# A minibinder against A-type ATP synthase subunit D

The surface covered by this binder, on subunit D of the A-type ATP synthase from Thermoprotei, was long and largely helical, with aromatic and aliphatic patches set among charged side chains.

The target sequence: MSSGEIIKISRPTKIELIRLRRRLLLARRLHRILRDRLTLLVQEFYIALRRAYELRTKLNKLLAEIYSSYYSALRIHGYEHLDWVSGDTSVGVEVTASTRNAMGVVVPMLELRGTYPSSVLVPVELYEVQLKRAELLETVVLLAEYEKALVLLGTEIARTRRKVMMLEKVLIPRIMRTIAYLKMKFDEAEREEKVRMLRTKSFLERLRASQ

The starting minibinder, 75 residues long: MDDYEKELKKYMKDKKKELKKQKKELKKNGLDFKIHRHSEDHVTAHSPPLLGRIPAVIIIAMEWALEDFDDEFDD

This is the structural model for those sequences.
């Protein structure tokens, strides 16, 4: 009696197809998550950029006012007098760095603490400097905070975009082509098994008829 | 080039141009300064005494945000 061996359909091939389809689903989900994150990162970037421009404009205005007063005092009183005065009214400033989370990006949060001694003995030309130095320093520190955030957000946008491109142009198409190839091979093996089963059935039916 | 990279480069170029303009104006008035970095948290400026204290604080705050903080967060 001929054994008519039935060629077993490879379970690793069918299991690989199922695994690849699952991996495609996961890759598509990751692609969507990263695209959404990219959109949010870009939005946060432009918010920080707008704020940085506003603060830069404010800083330039404050500097123009303060330097004008300083130059007037310097022309009238000379370096040595102003050096003595600035030693007496020297600003004590401490900046503490911490962090905050902006859309998964760790960015600086700077806190300014300062001592702003005043003196009635300063030249009148420096009164405006004494009034505005705290605002100037707060503006500079806040501007530095936003400028650092811009650089860090830009770096993270670039990293996220590279991941999106890799998924979109390389990984997802590769998985799709592999699935198509395996599906074709699985369909071919199924057709060959069906043909073999029909031959075996026909042979067995002939054997029964001869009895 | 992406729009956000173009905007960031434009902002940094405008910032450097303005800082150079301000340094030129100070130098024209005999008030030039130089910056010396002693450590990540300690920078001084060399300039006429009064002016050096105000610009040094500005430069220190900007450097802390732009350079030293980068090193701490690259890991």
């Amino acid at each position: 009696m001929s054994s008519g061996e039935i060629i077993k359909i490879s379970r690793p091939t069918k299991i690989e197809l199922i695994r690849l389809r699952r991996r495609l689903l996961l890759a598509r989900r990751l692609h969507r998550i990263l695209r959404d994150r990219l959109t949010l990162l870009v939005q946060e970037f432009y918010i920080a950029l707008r704020r940085a421009y506003e603060l830069r404009t404010k800083l330039n205005k404050l500097l123009a006012e303060i330097y004008s007063s300083y130059y007037s005092a310097l022309r009238i009183h000379g370096y040595e007098h102003l050096d003595w005065v600035s030693g007496d009214t020297s600003v004590g400033v401490e900046v503490t760095a911490s962090t905050r989370n902006a859309m998964g990006v760790v960015v600086p949060m700077l806190e300014l603490r300062g001592t702003y001694p005043s003196s009635v003995l300063v030249p009148v030309e420096l009164y405006e400097v004494q009034l505005k130095r705290a605002e100037l320093l707060e503006t500079v520190v806040l501007l530095a905070e936003y400028e650092k955030a811009l650089v860090l957000l830009g770096t993270e946008i670039a990293r996220t975009r590279r991941k999106v491109m890799m998924l979109e142009k390389v990984l997802i198409p590769r998985i799709m082509r592999t699935i198509a190839y395996l599906k074709m091979k699985f369909d071919e093996a199924e057709r060959e098994e069906k043909v073999r089963m029909l031959r075996t059935k026909s042979f067995l039916e002939r054997l029964r008829a001869s009895q | 080039m992406d729009d956000y990279e173009k905007e960031l480069k434009k902002y940094m170029k405008d910032k450097k141009k303005e800082l150079k303009k301000q340094k030129k104006e100070l130098k024209k008035n005999g008030l030039d300064f130089k910056i010396h970095r002693h450590s990540e948290d300690h920078v001084t400026a060399h300039s006429p005494p009064l002016l050096g204290r105000i610009p040094a604080v500005i430069i220190i705050a900007m450097e802390w945000a732009l350079e030293d903080f980068d090193d701490e967060f690259d890991d």

At the outset, the binder's first helix laid Tyr4 and Leu8 against target Phe45, and Tyr11 and Lys15 against target Glu147. Its second helix brought Leu50, Leu51, Ile54, Val57 and Ile58 to a mostly nonpolar stretch. Each mutant was made by swapping residues in the best binder so far, the baseline. All binding outcomes came from scoring the interfaces of predicted structures; nothing was measured.

1. The binder was altered by phenylalanine in place of Leu50 and leucine in place of Phe69, and its predicted grip stayed about the same. At the start of the second helix, Phe50 formed a backbone hydrogen bond with target Ser86 but gave up leucine's packing against target Tyr70 and Leu82, and the binder shifted. Position 69 made no lasting contact either way. Gains and losses may have cancelled, and the baseline stood.

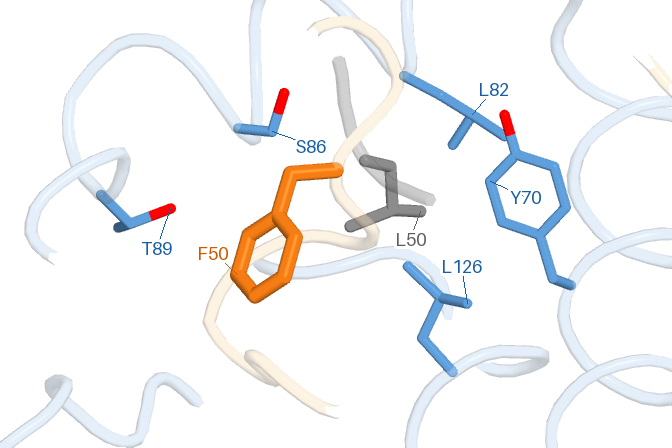
Phenylalanine (orange) in place of binder Leu50 (gray), with target residues including Tyr70, Leu82 and Ser86 in blue. Here and below, any dashes link polar atoms that lie close in one sampled model; the text goes by what most predictions agree on, which may be fewer bonds.

2. The binder bearing tryptophan in place of Tyr4 and asparagine in place of Asp41 was predicted to engage the target far more tightly than the baseline. Trp4 retained contact with target Phe45, Gly154 and Ile157 and added packing against target Tyr46 and Ala158, although tyrosine's hydrogen bond to the latter's backbone disappeared. Loop position 41 had no steady partner before or after, so the broader ring was the likelier cause, though it was not tested alone. Both swaps were carried forward.

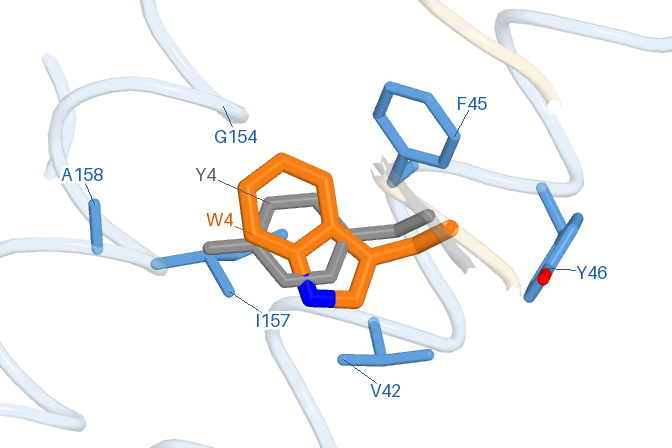
Tryptophan in place of binder Tyr4, with target Phe45, Tyr46, Gly154, Ile157 and Ala158.

3. With histidine in place of Asn29 and threonine in place of Val57, the target was expected to be held more weakly. His29, late in the first helix, met target Tyr71 as asparagine had. In the second helix, Thr57 lost valine's contact with target Leu137, and the binder moved. A hydroxyl probably suited that nonpolar neighbour less well than a methyl group. Neither swap was kept.

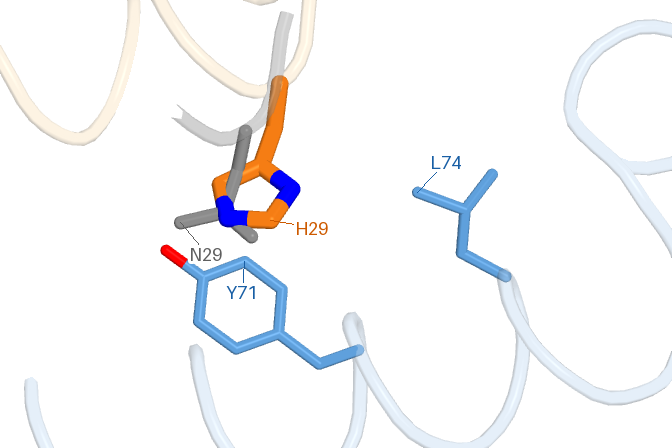
Histidine in place of binder Asn29, with target Tyr71 and Leu74.

4. Two changes were made, tryptophan in place of Lys15 and valine in place of Ile54, and the computed outcome was a steep decline in binding. Trp15 lay against target Arg56 and Leu143 and hydrogen-bonded to target Glu147, but could not reproduce lysine's salt bridge to that acid. Val54 touched target Leu136 instead of Arg133 and Leu137. The missing charge pair may have outweighed the new packing, and the mutant was dropped.

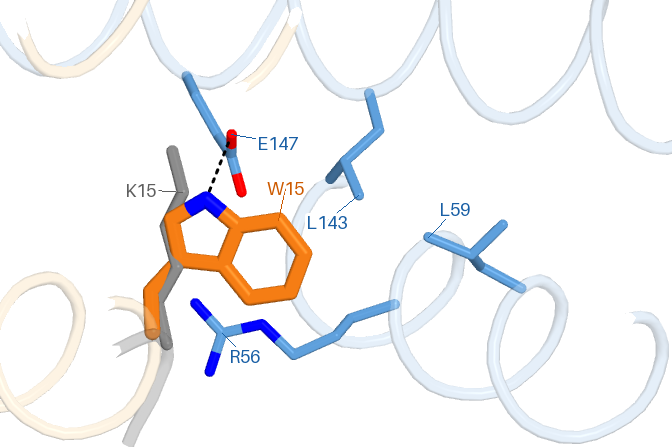
Tryptophan in place of binder Lys15, with target Arg56, Leu143 and Glu147.

5. The mutant with alanine in place of Leu8 and lysine in place of Leu50 looked likely, by prediction, to bind far less tightly than the baseline. The leucines had rested on target Phe45 and Tyr70, respectively. The mutant could not be placed reliably, so its contacts were unknown, though shortening one nonpolar side chain and charging another could each have cost packing. The baseline was retained.

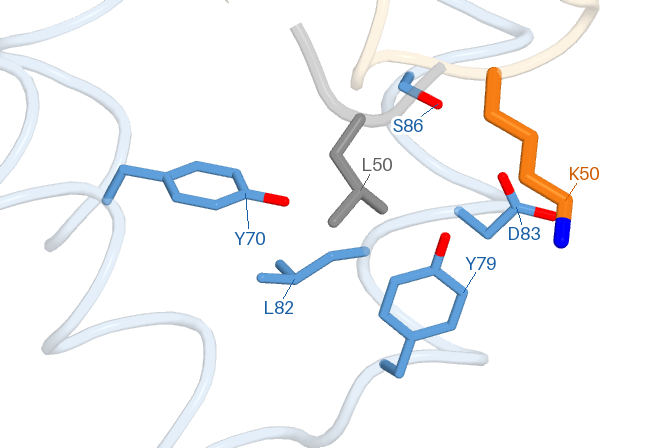
Lysine in place of binder Leu50, laid onto the earlier design's pose, with target Tyr70, Leu82, Asp83 and Ser86.

6. The binder received glutamate in place of Leu8, tryptophan in place of Phe69, leucine in place of Glu72 and tyrosine in place of Phe73, and its modelled grip loosened greatly. Previously, binder Leu8 had met target Phe45 and binder Phe73 target Gly154, while the other two positions were marginal. No trustworthy arrangement emerged for the mutant, which was discarded. A carboxylate beside target Phe45 was one plausible liability.

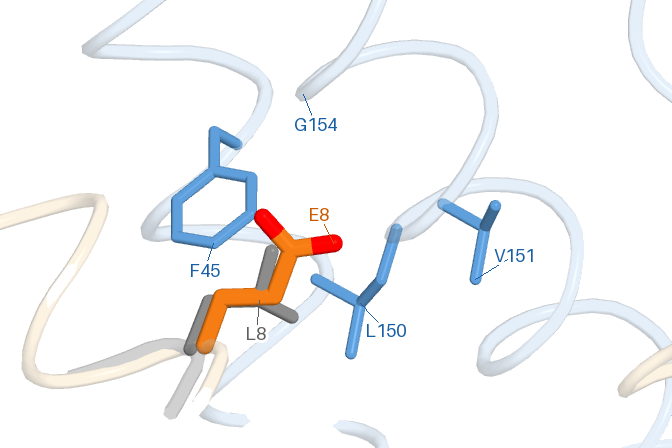
Glutamate in place of binder Leu8, with target Phe45, Leu150, Val151 and Gly154.

7. Bearing isoleucine in place of Leu50 and phenylalanine in place of Pro55, the binder was predicted to engage the target about as tightly as the baseline. Phe55 spread across target Ile66, Tyr67 and Tyr70, where proline had only grazed Tyr67. Ile50 left target Tyr70 for Asp83 and Ser86. Binder Ile54 and Val57 meanwhile lost target Leu137, perhaps offsetting the added aromatic contact. The swaps were not retained.

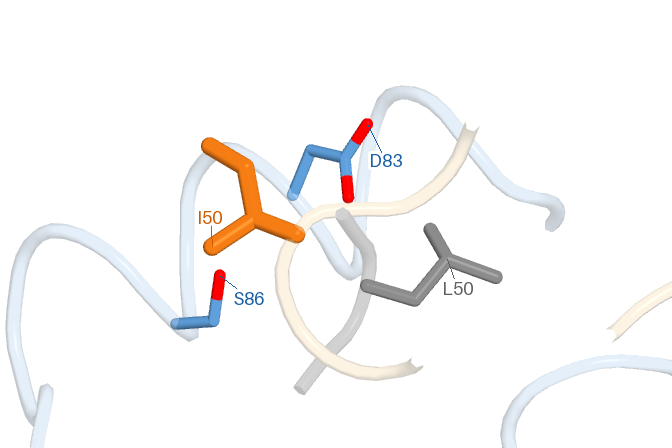
Isoleucine in place of binder Leu50, with the old binder laid onto the new pose beside target Asp83 and Ser86.

8. With phenylalanine in place of Leu31 and serine in place of Pro49, the target was expected to be held more tightly. Both positions lay in loops. Phe31 preserved the packing against target Tyr70 and Tyr71 and added a backbone hydrogen bond with target Tyr79. Where proline had hardly made contact, Ser49 met that same tyrosine and hydrogen-bonded to target Asp83, a natural partner for a hydroxyl. Either swap could have helped, and both entered the baseline.

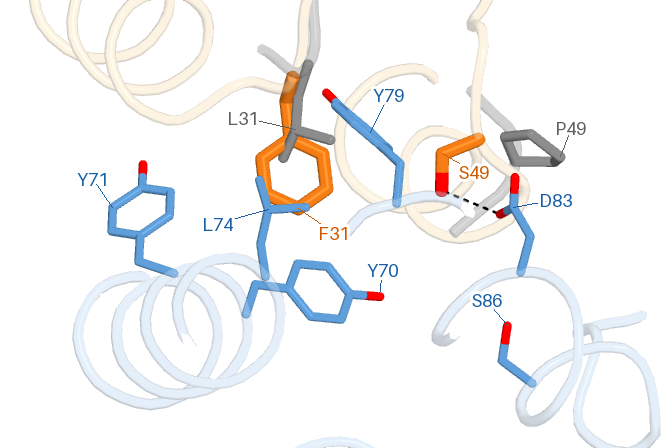
Phenylalanine in place of binder Leu31 and serine in place of Pro49, with target Tyr70, Tyr71, Tyr79 and Asp83.

9. The changes were methionine in place of Lys15 and isoleucine in place of Ala61, and predicted binding fell sharply. Met15 still touched target Glu147, but without a salt bridge. In the second helix, Ile61 reached beyond target Val140 to Val141 and Ala144, while binder Glu18 lost its links to target Arg56 and Asn60. Lost charge, crowding at position 61, or both might have been responsible. The baseline stood.

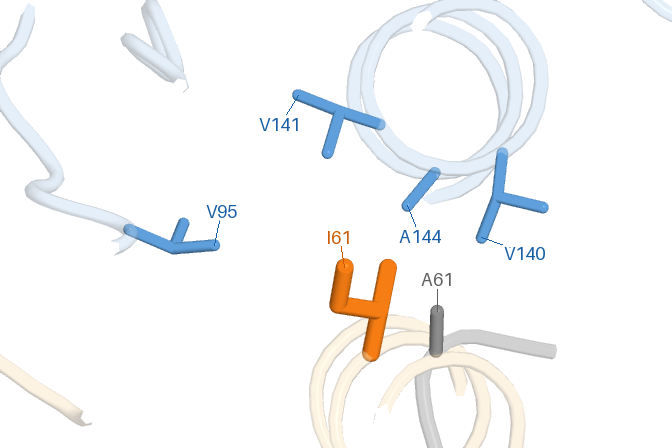
Isoleucine in place of binder Ala61, with target Val95, Val140, Val141 and Ala144.

10. Taken as a whole, the mutant with alanine in place of Leu8 and histidine in place of Asn29 was computed to bind far less tightly. The original residues had touched target Phe45 and Tyr71, respectively, but the new complex was too uncertain to interpret. Every mutant lacking Leu8 had now behaved this way, suggesting that its packing mattered, although it was never swapped alone. This one was also set aside.

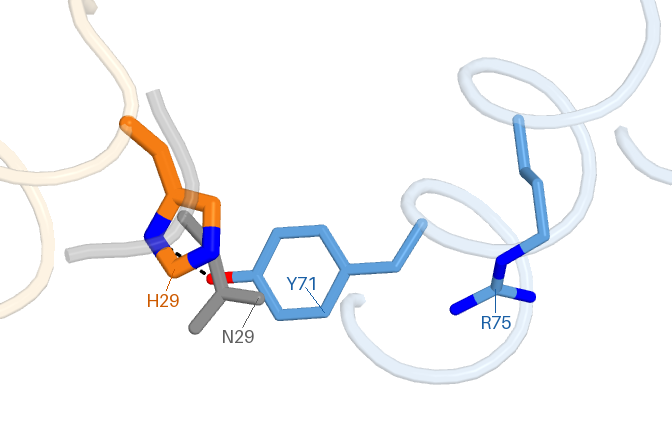
Histidine in place of binder Asn29, with target Tyr71 and Arg75.

11. The binder was altered by glutamine in place of Asp2 and tryptophan in place of Phe69, which greatly loosened its predicted grip. Near the binder's amino terminus, Asp2 had formed a salt bridge with target Arg161, which neutral Gln2 merely brushed. Either ring at position 69 only skimmed target Val151. The lost charge pair offered the simplest explanation, though binder Ser49 also lost its hydrogen bond to target Asp83. Neither swap survived.

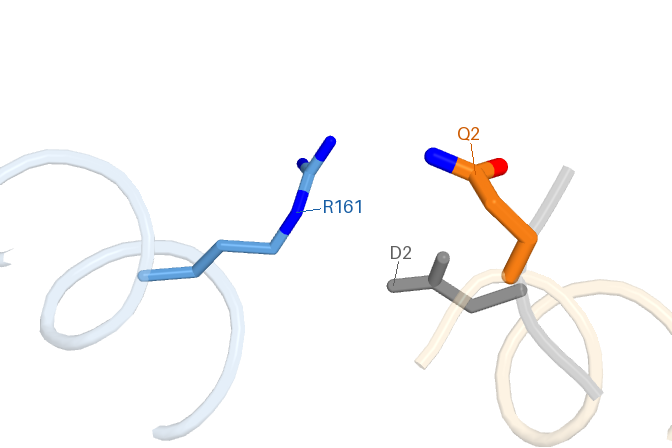
Glutamine in place of binder Asp2, with target Arg161.

12. The binder carrying proline in place of Leu51 and glutamine in place of Ala61 was modelled as engaging the target far less tightly. Pro51 lost leucine's contact with target Leu82, and Gln61 exchanged alanine's fit against target Val140 for glancing contact with Ala144 and Glu147. The binder shifted, possibly because proline constrained the backbone or because glutamine was too large and polar for its site. The baseline was unchanged.

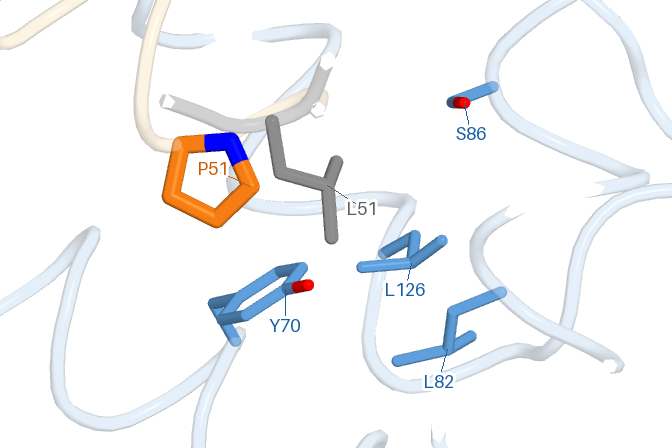
Proline in place of binder Leu51, with target Tyr70, Leu82 and Ser86.

13. With glutamate in place of both Met62 and Trp64, the target was expected to be held far more weakly. From the second helix, Trp64 had nestled among target Pro108, Leu110, Ala144 and Lys148, whereas Glu64 found no steady partner. Glu62, replacing a loosely engaged methionine, paired with target Arg56 but approached the like charge of target Glu147. Lost nonpolar burial and repulsion could both have contributed, and the mutant was rejected.

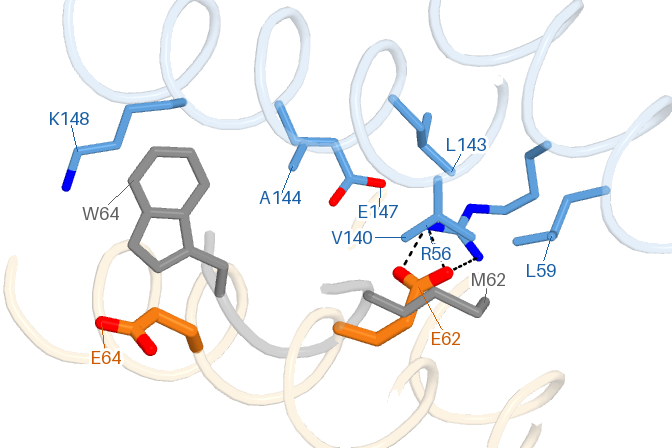
Glutamate in place of binder Met62 and Trp64, with target Arg56, Ala144, Glu147 and Lys148.

14. The swaps were lysine in place of Arg53 and tyrosine in place of Phe73, and the computed outcome was a decline in binding. Lys53 hydrogen-bonded to target Ser90, which arginine had scarcely reached, and to the backbone of target Val91. Tyr73 traded packing against target Gly154 for hydrogen bonds to the backbone there and at Thr155. These bonds may not have repaid the cost of taking polar groups out of water, and some packing was lost elsewhere. The baseline remained.

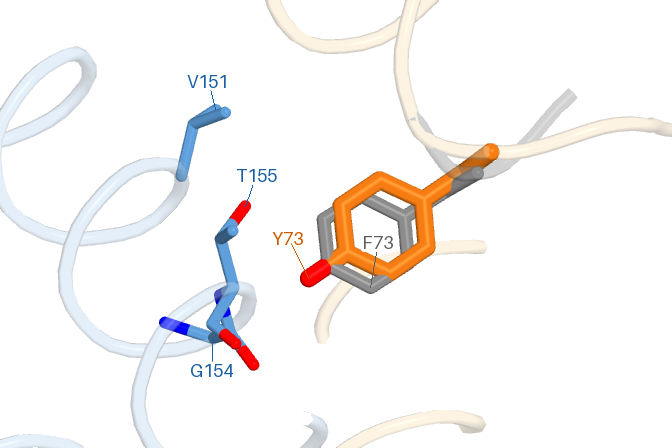
Tyrosine in place of binder Phe73, with target Val151, Gly154 and Thr155.

15. The mutant with lysine in place of Glu7, arginine in place of both Lys10 and Met12, and methionine in place of Ile58 was predicted to bind far less tightly. Lys7 kept target Leu49 and added Tyr46, while positions 10 and 12 stayed peripheral. Met58 held target Leu136 but lost Leu63 and Val140, and binder Glu18 lost its salt bridge to target Arg56. Branched isoleucine perhaps fitted better, though the first helix's added positive charge could also have hurt. Nothing was carried forward.

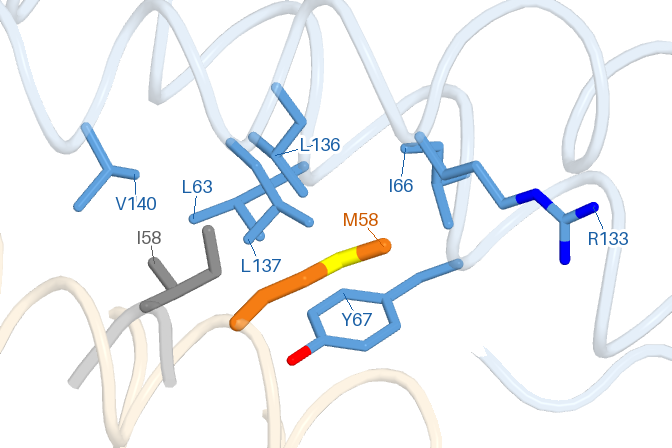
Methionine in place of binder Ile58, with target Leu63, Leu136 and Val140.

16. The binder was given aspartate in place of Glu18, histidine in place of Leu26, asparagine in place of Phe31 and leucine in place of Pro55, and its predicted grip tightened. Asp18 kept the salt bridge to target Arg56 but lost the hydrogen bond to Asn60. His26 left target Tyr67 and Tyr71, Asn31 only grazed target Tyr70 and Tyr71, and Leu55 retained target Tyr67 without Tyr70. These local losses did not explain the gain. Elsewhere, however, binder Asn41 paired backbone to backbone with target Ala97, and binder His42 hydrogen-bonded to target Glu94, suggesting better seating along a target strand. All four swaps joined the baseline.

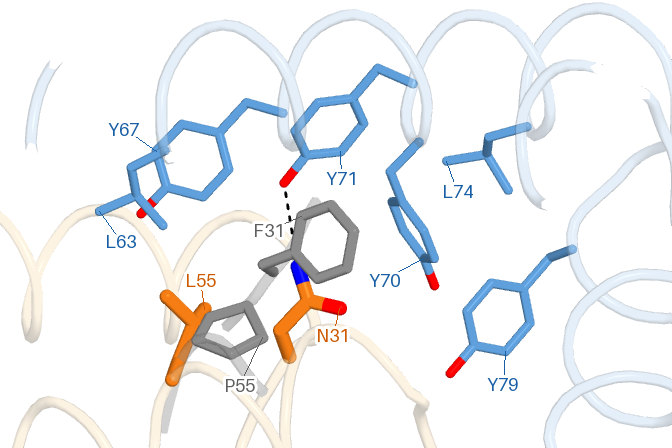
Asparagine in place of binder Phe31 and leucine in place of Pro55, with target Tyr67, Tyr70, Tyr71 and Tyr79.

17. The binder bearing phenylalanine in place of Asn31 and aspartate in place of Leu50 was predicted to engage the target less tightly than the baseline. Phe31 regained packing against target Tyr70. Asp50 formed a salt bridge with target Arg133 but surrendered leucine's contacts with target Ser86 and Tyr116. Binder Leu51, Val57 and Ile60 also lost contacts, so the new charge may have drawn the second helix into a poorer position. The swaps were not kept.

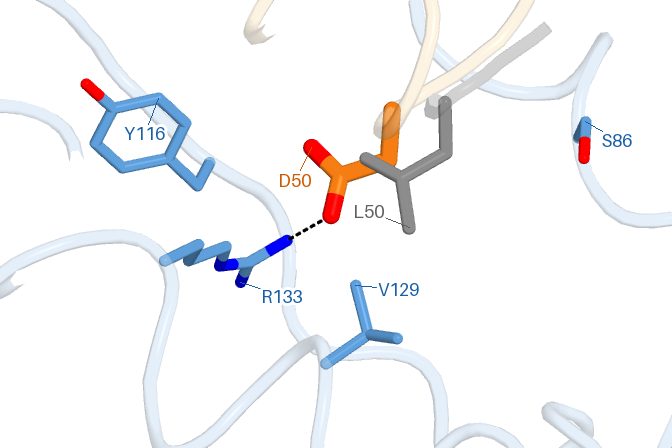
Aspartate in place of binder Leu50, with target Ser86, Tyr116 and Arg133.

The best design was mutant 16, which had a confidently modelled interface and was predicted to bind far more tightly than the starting binder. It differed from the start in carrying Trp4, Asp18, His26, Asn31, Asn41, Ser49 and Leu55.

Its sequence: MDDWEKELKKYMKDKKKDLKKQKKEHKKNGNDFKIHRHSENHVTAHSPSLLGRILAVIIIAMEWALEDFDDEFDD

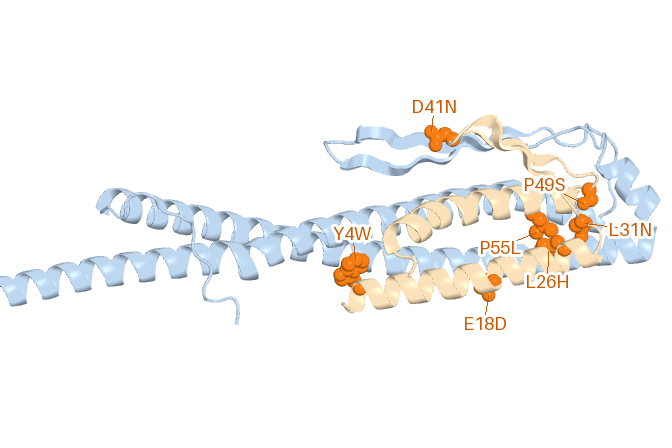
The whole final complex, with the target pale blue, the binder pale orange and side chains that differ from the start as orange spheres.

Along the binder's first helix, the predictions favored a broad aromatic ring at position 4 and leucine at 8, both against target Phe45, with binder Tyr11 lying across target Leu49, Ala52 and Tyr53. They also favored complementary charges: an acid at position 2 for target Arg161, lysine at 15 for target Glu147, and an acid at 18 for target Arg56.

In the second helix, the favored designs had nonpolar residues at 50 and 51, branched aliphatic ones at 57 and 58 for target Leu137 and Val140, a small alanine at 61, tryptophan at 64 and phenylalanine at 73. In the best design, binder residues 41, 43 and 45 also paired through their backbone with target Ala97, Val95 and Val93.

Because swaps always came in groups, these preferences remained inferences. The predictions weighed against neutralizing binder Asp2 or Lys15, enlarging Ala61, and making the nonpolar anchors smaller or more polar, even where a new hydrogen bond or salt bridge appeared in return.